The target is a bacterial zinc ribbon domain-containing protein.

Target sequence: MMKTCAYCSEILDDSVMECPKCGRSMFIQTRTKAPSAGVSLKEDMALPKRTLSDLHLDILELLSEQRDFVNASQFIMSLPLENESQAQTAVMAIEEMVGAGLIEVKGRSKIRISPKGKETYDREKDLVGPE

Starting nanobody, numbered sequentially along the chain: QVQLQESGGGSVQAGGSLKLSCAASGRIYLINDWGWFRQAPGQDREFVATIFIFGGTDYADSVKGRFTISRDNAKNTGYLQMNSLKPEDTAVYYCAADAFGDPGSNGEYDYWGQGTQVTVSS

Here is the predicted structure of the unmutated complex.
Amino acid sequence: MMKTCAYCSEILDDSVMECPKCGRSMFIQTRTKAPSAGVSLKEDMALPKRTLSDLHLDILELLSEQRDFVNASQFIMSLPLENESQAQTAVMAIEEMVGAGLIEVKGRSKIRISPKGKETYDREKDLVGPE
Amino acid sequence: QVQLQESGGGSVQAGGSLKLSCAASGRIYLINDWGWFRQAPGQDREFVATIFIFGGTDYADSVKGRFTISRDNAKNTGYLQMNSLKPEDTAVYYCAADAFGDPGSNGEYDYWGQGTQVTVSS
Repeated sequence: MMKTCAYCSEILDDSVMECPKCGRSMFIQTRTKAPSAGVSLKEDMALPKRTLSDLHLDILELLSEQRDFVNASQFIMSLPLENESQAQTAVMAIEEMVGAGLIEVKGRSKIRISPKGKETYDREKDLVGPE
Repeated sequence: QVQLQESGGGSVQAGGSLKLSCAASGRIYLINDWGWFRQAPGQDREFVATIFIFGGTDYADSVKGRFTISRDNAKNTGYLQMNSLKPEDTAVYYCAADAFGDPGSNGEYDYWGQGTQVTVSS
């Protein structure tokens, strides 16, 4: 499946972690699940590295500026998107964050940054993206 | 303009299963909610299931535990998995969608498919 970069419209394979054209990331980096035998999870968890992509952080920042729940579709349509593929990339990012508990859903389509989401955003907003 | 097309209908014996699909095409950025409805001859259209943009669902009591609605946002496609089918499930099934989160849309569906026949024999 192909995906479009939400920032520059470059067409990307779903597995791409960073857009090769603009350098921005659009995927959660917390999916490393194959630790080597004997590797300390404490050592990995203690390092101050960013786990959210640029797109995820941008979405959380914008949601943190809202006073209350907002309509998800109106929020997505307010983003600087040029086409359907960019909108779908943003929807997928929001889905990932809802599943991770960073965004709360109310009723059919209202969303808000969760307390966990705000904590994660505050921790990661100044970190350098994954290398 | 958004166009919806159902597929996957047909005839099956009681106890069988079918999976309906609904593909959205046209000028769409986003499908907000997908819905499935059905209408048997001589009856009013009946709500079956809805799935919201981020995965929450609601079902009619008559299908809970037997039907599962799902969606694939990347493909703008909605699905209805129908298991343990009964003769009373016989109907024309319609998919519906609320697209683009129109500010005036309050849970009504903006677009409807033409319907697909599901027939469940004893």

Nothing here is measured: the structures and the effects on binding are all computational predictions.

## Mutant 1

For N32F with F54R, the predicted effect on binding is unfavorable, and the starting design stays. The mutant cannot be placed reliably on the target. In the starting design, N32 in CDR1 hydrogen bonds to target S73, and F54 in CDR2 sits among target A72, I94, E95 and I111. Phenylalanine cannot keep that hydrogen bond, and arginine brings charge to a mostly nonpolar pocket, so either substitution could be responsible.

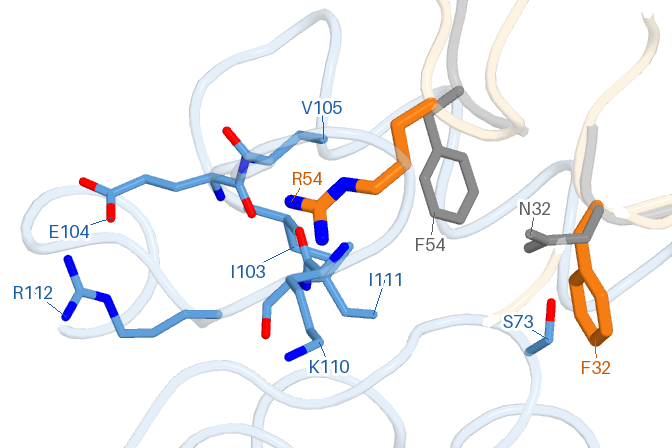
F54R and N32F overlaid on the earlier pose near target S73, V105 and I111, with old side chains gray, new ones orange and target residues blue. In every panel, a dashed line is a polar contact in that particular model; only those that persist from model to model count as bonds in the text.

## Mutant 2

L30F with I53L seems, in the prediction, to help binding greatly, and both carry forward. In CDR1, F30 keeps leucine's contacts with target S73, I76 and V91 and also reaches M77, so the larger ring plausibly covers this helical surface better. Position 53 in CDR2 only grazes the target with either side chain.

Elsewhere, binder R27 gains a salt bridge to target E84, and binder F54 adds target I76 and V91, while framework N76 loses its hydrogen bond to target Q88. The gain belongs to the pair, though F30 offers the more direct explanation.

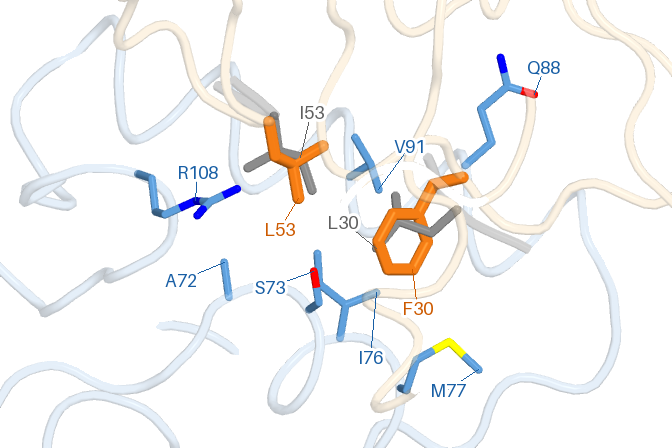
L30F and I53L beside target S73, I76, M77, V91 and R108.

## Mutant 3

After F54Y and D110T, predicted binding deteriorates sharply, and mutant 2 remains the best design so far. No dependable pose emerges. Tyrosine adds a hydroxyl to a ring surrounded by nonpolar target residues such as I76, I94 and V105. D110 in CDR3 has no lasting target contact, though it could support its own loop. The two effects cannot be separated here.

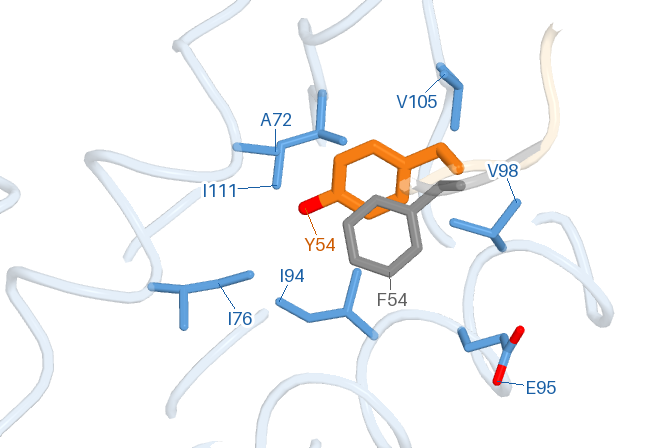
F54Y overlaid on the earlier pose, among target A72, I76, I94, E95, V105 and I111.

## Mutant 4

The binder with F30V and F54Y is predicted to underperform the best design so far. V30 touches the same target residues as F30, but presumably covers them less fully. Y54 gives up target I76 and trades its packing against target V91 for a hydrogen bond to that residue's backbone, so the pocket can accommodate a hydroxyl. Binder N32 settles against target S73, but the R27 salt bridge goes, as does the contact between binder Y29 and target A87. A looser CDR1 may explain the loss.

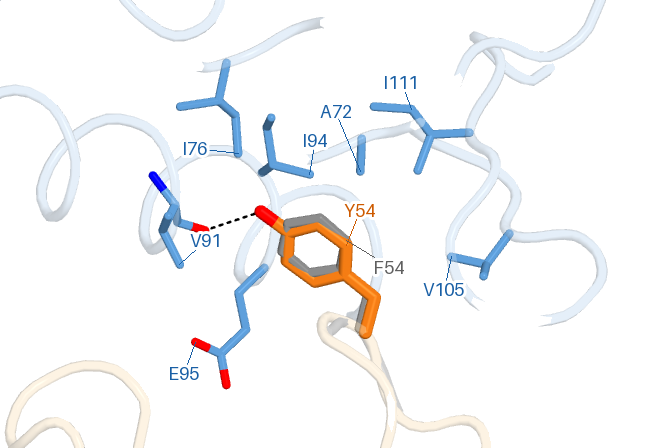
F54Y with target A72, I76, V91, I94 and E95.

## Mutant 5

Given F30Y and F52Q, the model expects much diminished binding, and neither is kept. The pose is uncertain, leaving only the old contacts to reason from. A hydroxyl at position 30 may lack room or a partner among target I76, M77 and V91. In CDR2, glutamine removes the ring that lies against target R108.

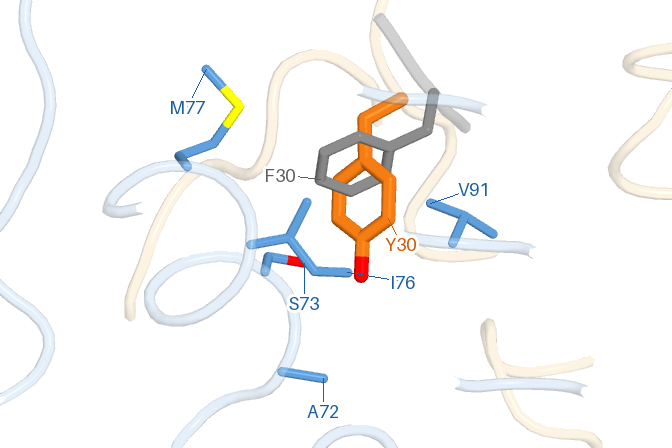
F30Y overlaid on the earlier pose, beside target S73, I76, M77 and V91.

## Mutant 6

With F54Y and F100Y, the mutant is expected to surpass the best design so far, and both substitutions carry forward. Y54 again hydrogen bonds to the backbone of target V91, staying against A72, I94, E95 and V105 while leaving I76 and I111. In CDR3, Y100 brushes target M77, where F100 has no stable contact in mutant 2. Binder L53 also gains a backbone hydrogen bond to target S109.

Since F54Y now appears in both a gain and earlier losses, the accompanying substitutions matter. D110T and F30V become the likelier culprits in mutants 3 and 4.

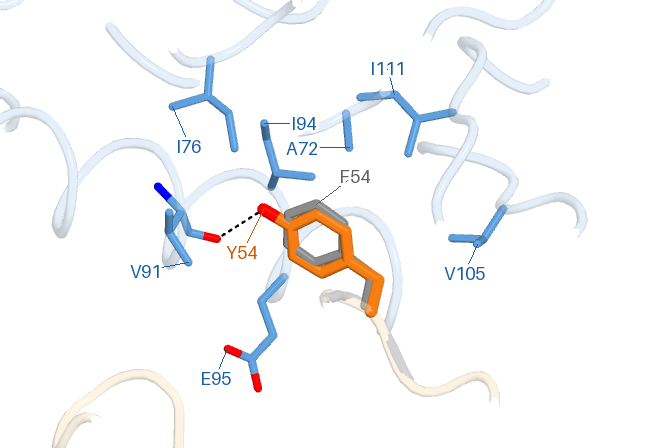
F54Y among target A72, V91, I94, E95 and V105.

## Mutant 7

The predicted verdict on Y29T with F30L is strongly unfavorable, so mutant 6 stays. The binding position is no longer well defined. Y29 in CDR1 spans target M77, N83, E84 and A87, which threonine is probably too short to do, and F30L undoes the enlargement made in mutant 2. Shrinking both neighbors likely removes much of this loop's packing.

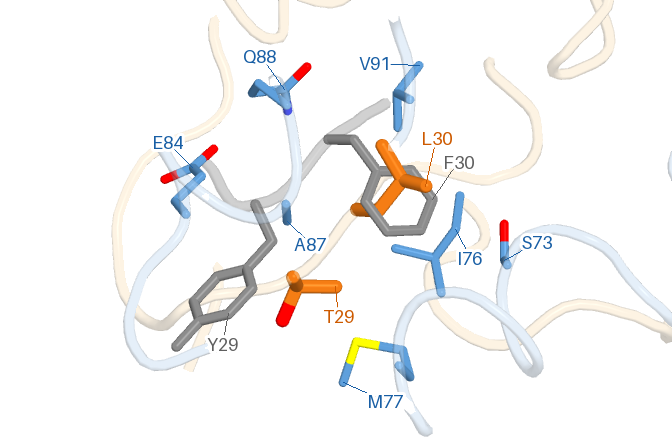
F30L and Y29T near target I76, M77, E84, A87 and V91.

## Mutant 8

Y29F with Y54F appears to hurt modelled binding and is set aside. Each substitution removes a hydroxyl. F29 keeps the same target neighbors as Y29. F54 regains target I76 but loses V105 and the hydrogen bond to the V91 backbone, and binder L53 loses its bond to target S109. Framework N73 packs closer to target E95. The lost bonds suggest that tyrosine is useful at 54, though a cost at 29 cannot be excluded.

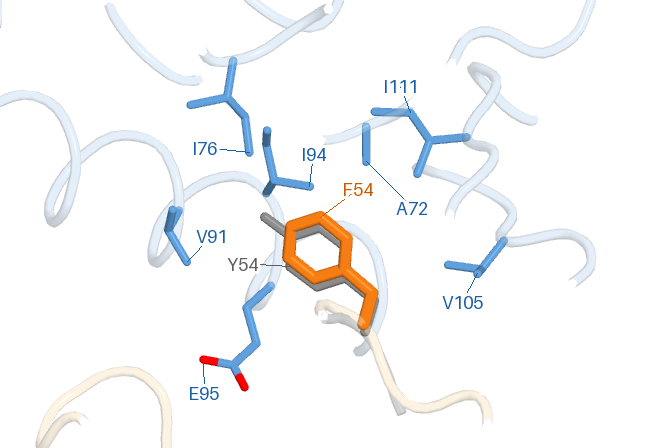
Y54F with target A72, I76, V91, I94 and E95.

## Mutant 9

Modelled binding drops steeply after F52L and P103Q, and neither is kept. L52 still touches target R108, but lacks an aromatic face for the arginine's positive charge. In CDR3, Q103 loses proline's contact with target Q74 and may make the loop more flexible. Framework N73 also loses its hydrogen bond to target E95. Either substitution could contribute.

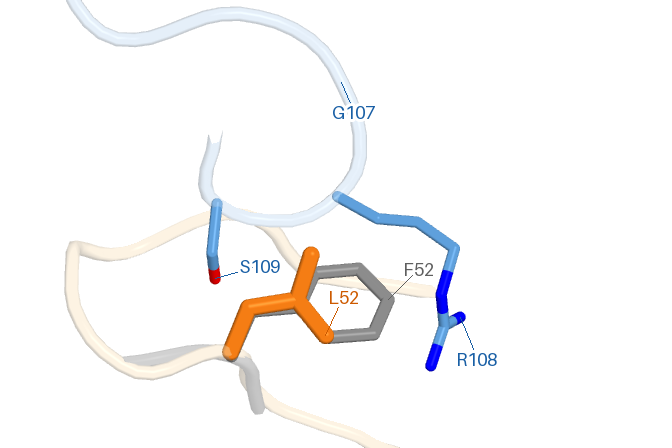
F52L beside target G107, R108 and S109.

## Mutant 10

Carrying F30H and L53I, the binder is predicted to fall far behind the best design so far. No convincing pose is found. Histidine is smaller and more polar than phenylalanine, probably a poor match for target I76, M77 and V91. Isoleucine branches close to the backbone and might disturb the bond from position 53 to target S109, although the starting design docks with I53.

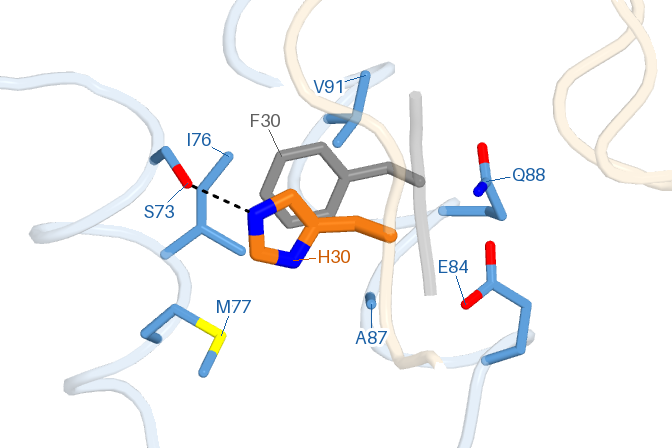
F30H near target S73, I76, M77 and V91.

## Mutant 11

Given I28F and F52Y, the model expects improved binding, and both carry forward. Y52 keeps a ring against target R108 and adds a hydrogen bond to it, a good match for arginine's flat, polar tip. F28 in CDR1 only skims target E84, as I28 does, but neighboring Y29 now reaches target L81. The new bond and a subtly repositioned CDR1 may both help.

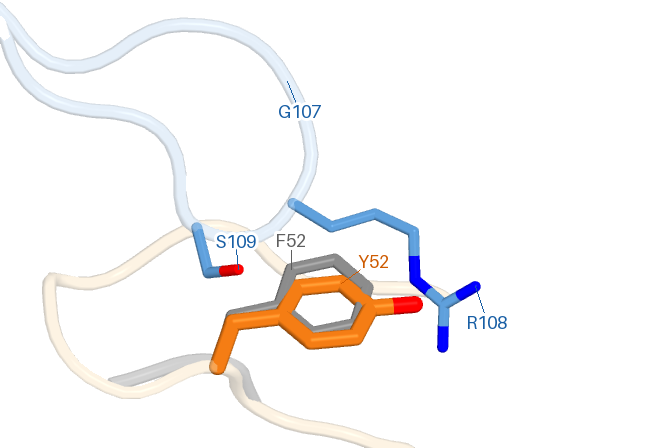
F52Y beside target G107, R108 and S109.

## Mutant 12

With Y29L and D98E, the mutant is expected to fall well short of the best design so far, now mutant 11. L29 keeps target N83 but loses M77, L81, E84 and A87. Position 98 in CDR3 stays clear of lasting contact either way, and framework N73 loses a backbone hydrogen bond to target Q88. The lost packing at 29 is the most visible explanation.

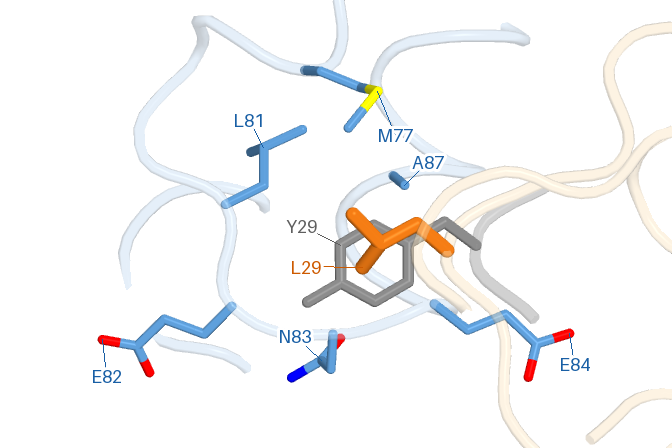
Y29L with target M77, L81, N83, E84 and A87.

## Mutant 13

For Y29L with Y109H, the predicted effect is markedly unfavorable, and mutant 11 stays. L29 holds target M77 and N83 but again misses L81, E84 and A87. Position 109 in CDR3 makes no persistent contact before or after, and a new hydrogen bond from framework N76 to target E84 evidently does not compensate. A similar loss with a different partner substitution points to leucine being too small at 29.

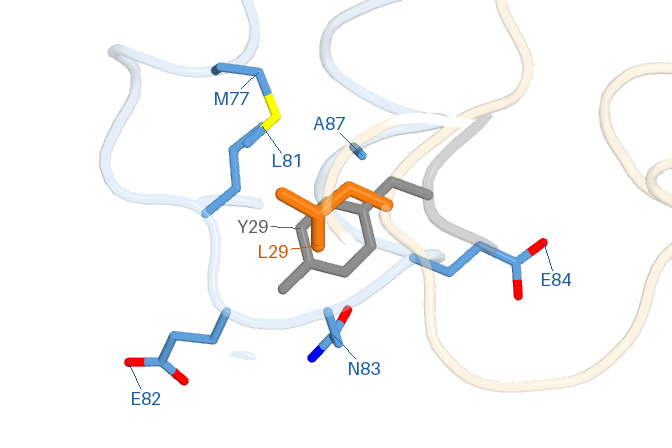
Y29L near target M77, L81, N83, E84 and A87.

## Mutant 14

F28I with D98E seems to weaken computed binding, and neither is kept. Position 28 still only brushes target E84, and position 98 has no stable contact, so direct contacts explain little. However, binder Y29 loses target L81, the contact that arrived alongside F28. This suggests that F28 helps position its neighbor, although D98E may have a cost of its own.

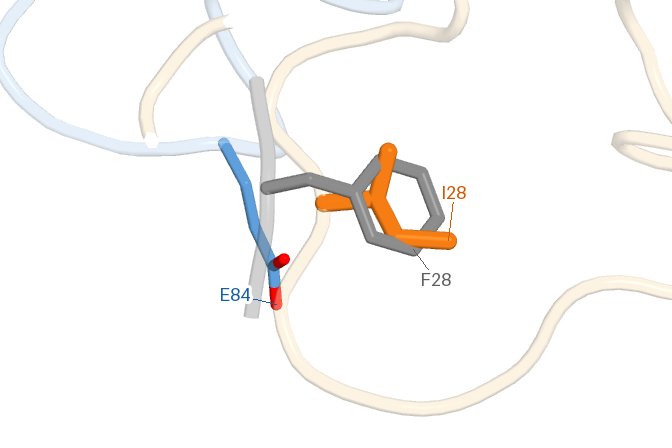
F28I beside target E84.

## Mutant 15

After Y29I and Y54E, predicted binding deteriorates severely, leaving mutant 11 in place. The complex has no trustworthy pose. Isoleucine probably cannot span the surface that Y29 covers, while glutamate would put a negative charge in a largely nonpolar pocket beside target E95.

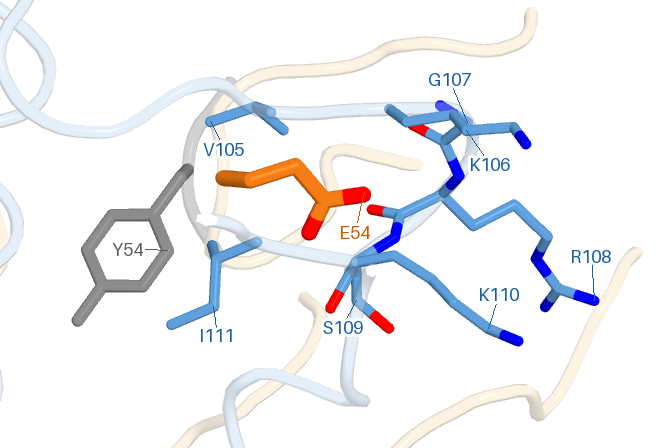
Y54E overlaid on the earlier pose, near target V105, R108, S109 and I111.

## Mutant 16

The binder with Y29K and F30M is predicted to do far worse than the best design so far. Its placement is unresolved. Lysine might in principle pair with target E84, and methionine remains hydrophobic, but both are flexible chains replacing broad rings. They likely cover the surface around target M77 and V91 less well.

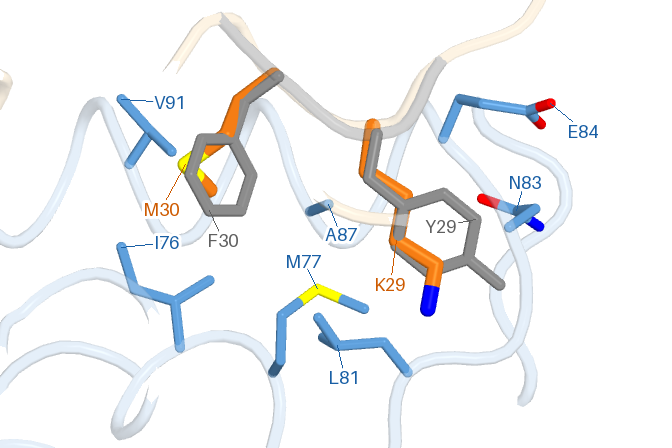
Y29K and F30M overlaid on the earlier pose, with target I76, M77, L81, E84 and V91.

## Mutant 17

Given Y29N and N32L, the model expects greatly reduced binding, and neither is kept. Again the pose is unreliable. Asparagine is short and polar for a site that includes target M77, L81 and A87, and leucine cannot reproduce the side-chain hydrogen bond from N32 to target S73. Either loss could matter.

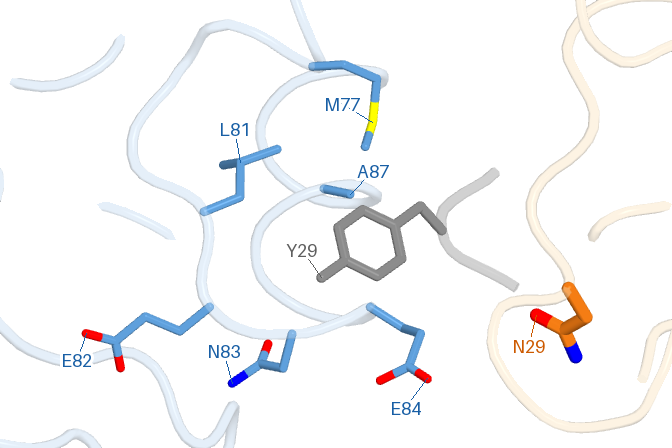
Y29N overlaid on the earlier pose, near target M77, L81, N83, E84 and A87.

## What the predictions favor

The best design overall is mutant 11, carrying I28F, L30F, F52Y, I53L, F54Y and F100Y. It has a confidently modelled interface and is predicted to bind far better than the starting design.

Final sequence: QVQLQESGGGSVQAGGSLKLSCAASGRFYFINDWGWFRQAPGQDREFVATIYLYGGTDYADSVKGRFTISRDNAKNTGYLQMNSLKPEDTAVYYCAADAYGDPGSNGEYDYWGQGTQVTVSS

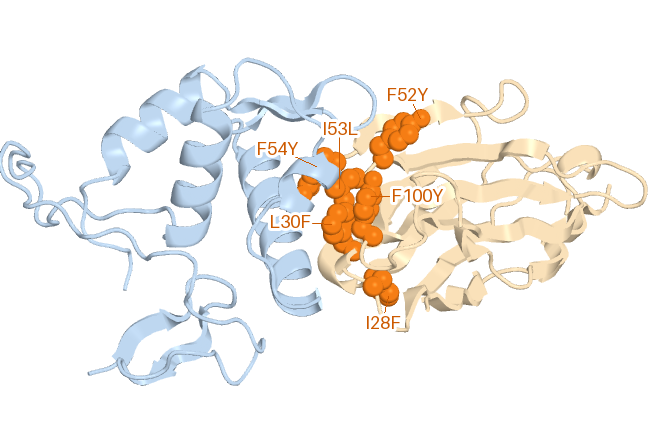
The final complex, with the target pale blue, the binder pale orange and side chains that differ from the start shown as orange spheres.

The predictions favor aromatic rings over the target's helical surface. Binder Y29 covers target M77, L81, N83, E84 and A87, while F30 covers S73, I76, M77 and V91. Binder Y100 also lies against target S73 and M77 in the final model, and F28 may help indirectly. In CDR2, tyrosine is favored where it can both pack and hydrogen bond: Y52 with target R108, and Y54 in the A72, I94, E95 and V105 pocket, bonded to the V91 backbone.

Polar contacts worth preserving are binder R27 with target E84, N32 with target S73, and framework N73 with target Q88 and E95. The framework also adds packing, through N73 against target V91 and A74 against target M92.

Because every substitution is tested in a pair, these preferences are inferences. The predictions argue against nonaromatic side chains at 29 and 52, smaller or more polar ones at 30, hydrophobic replacements for N32, and charge at 54.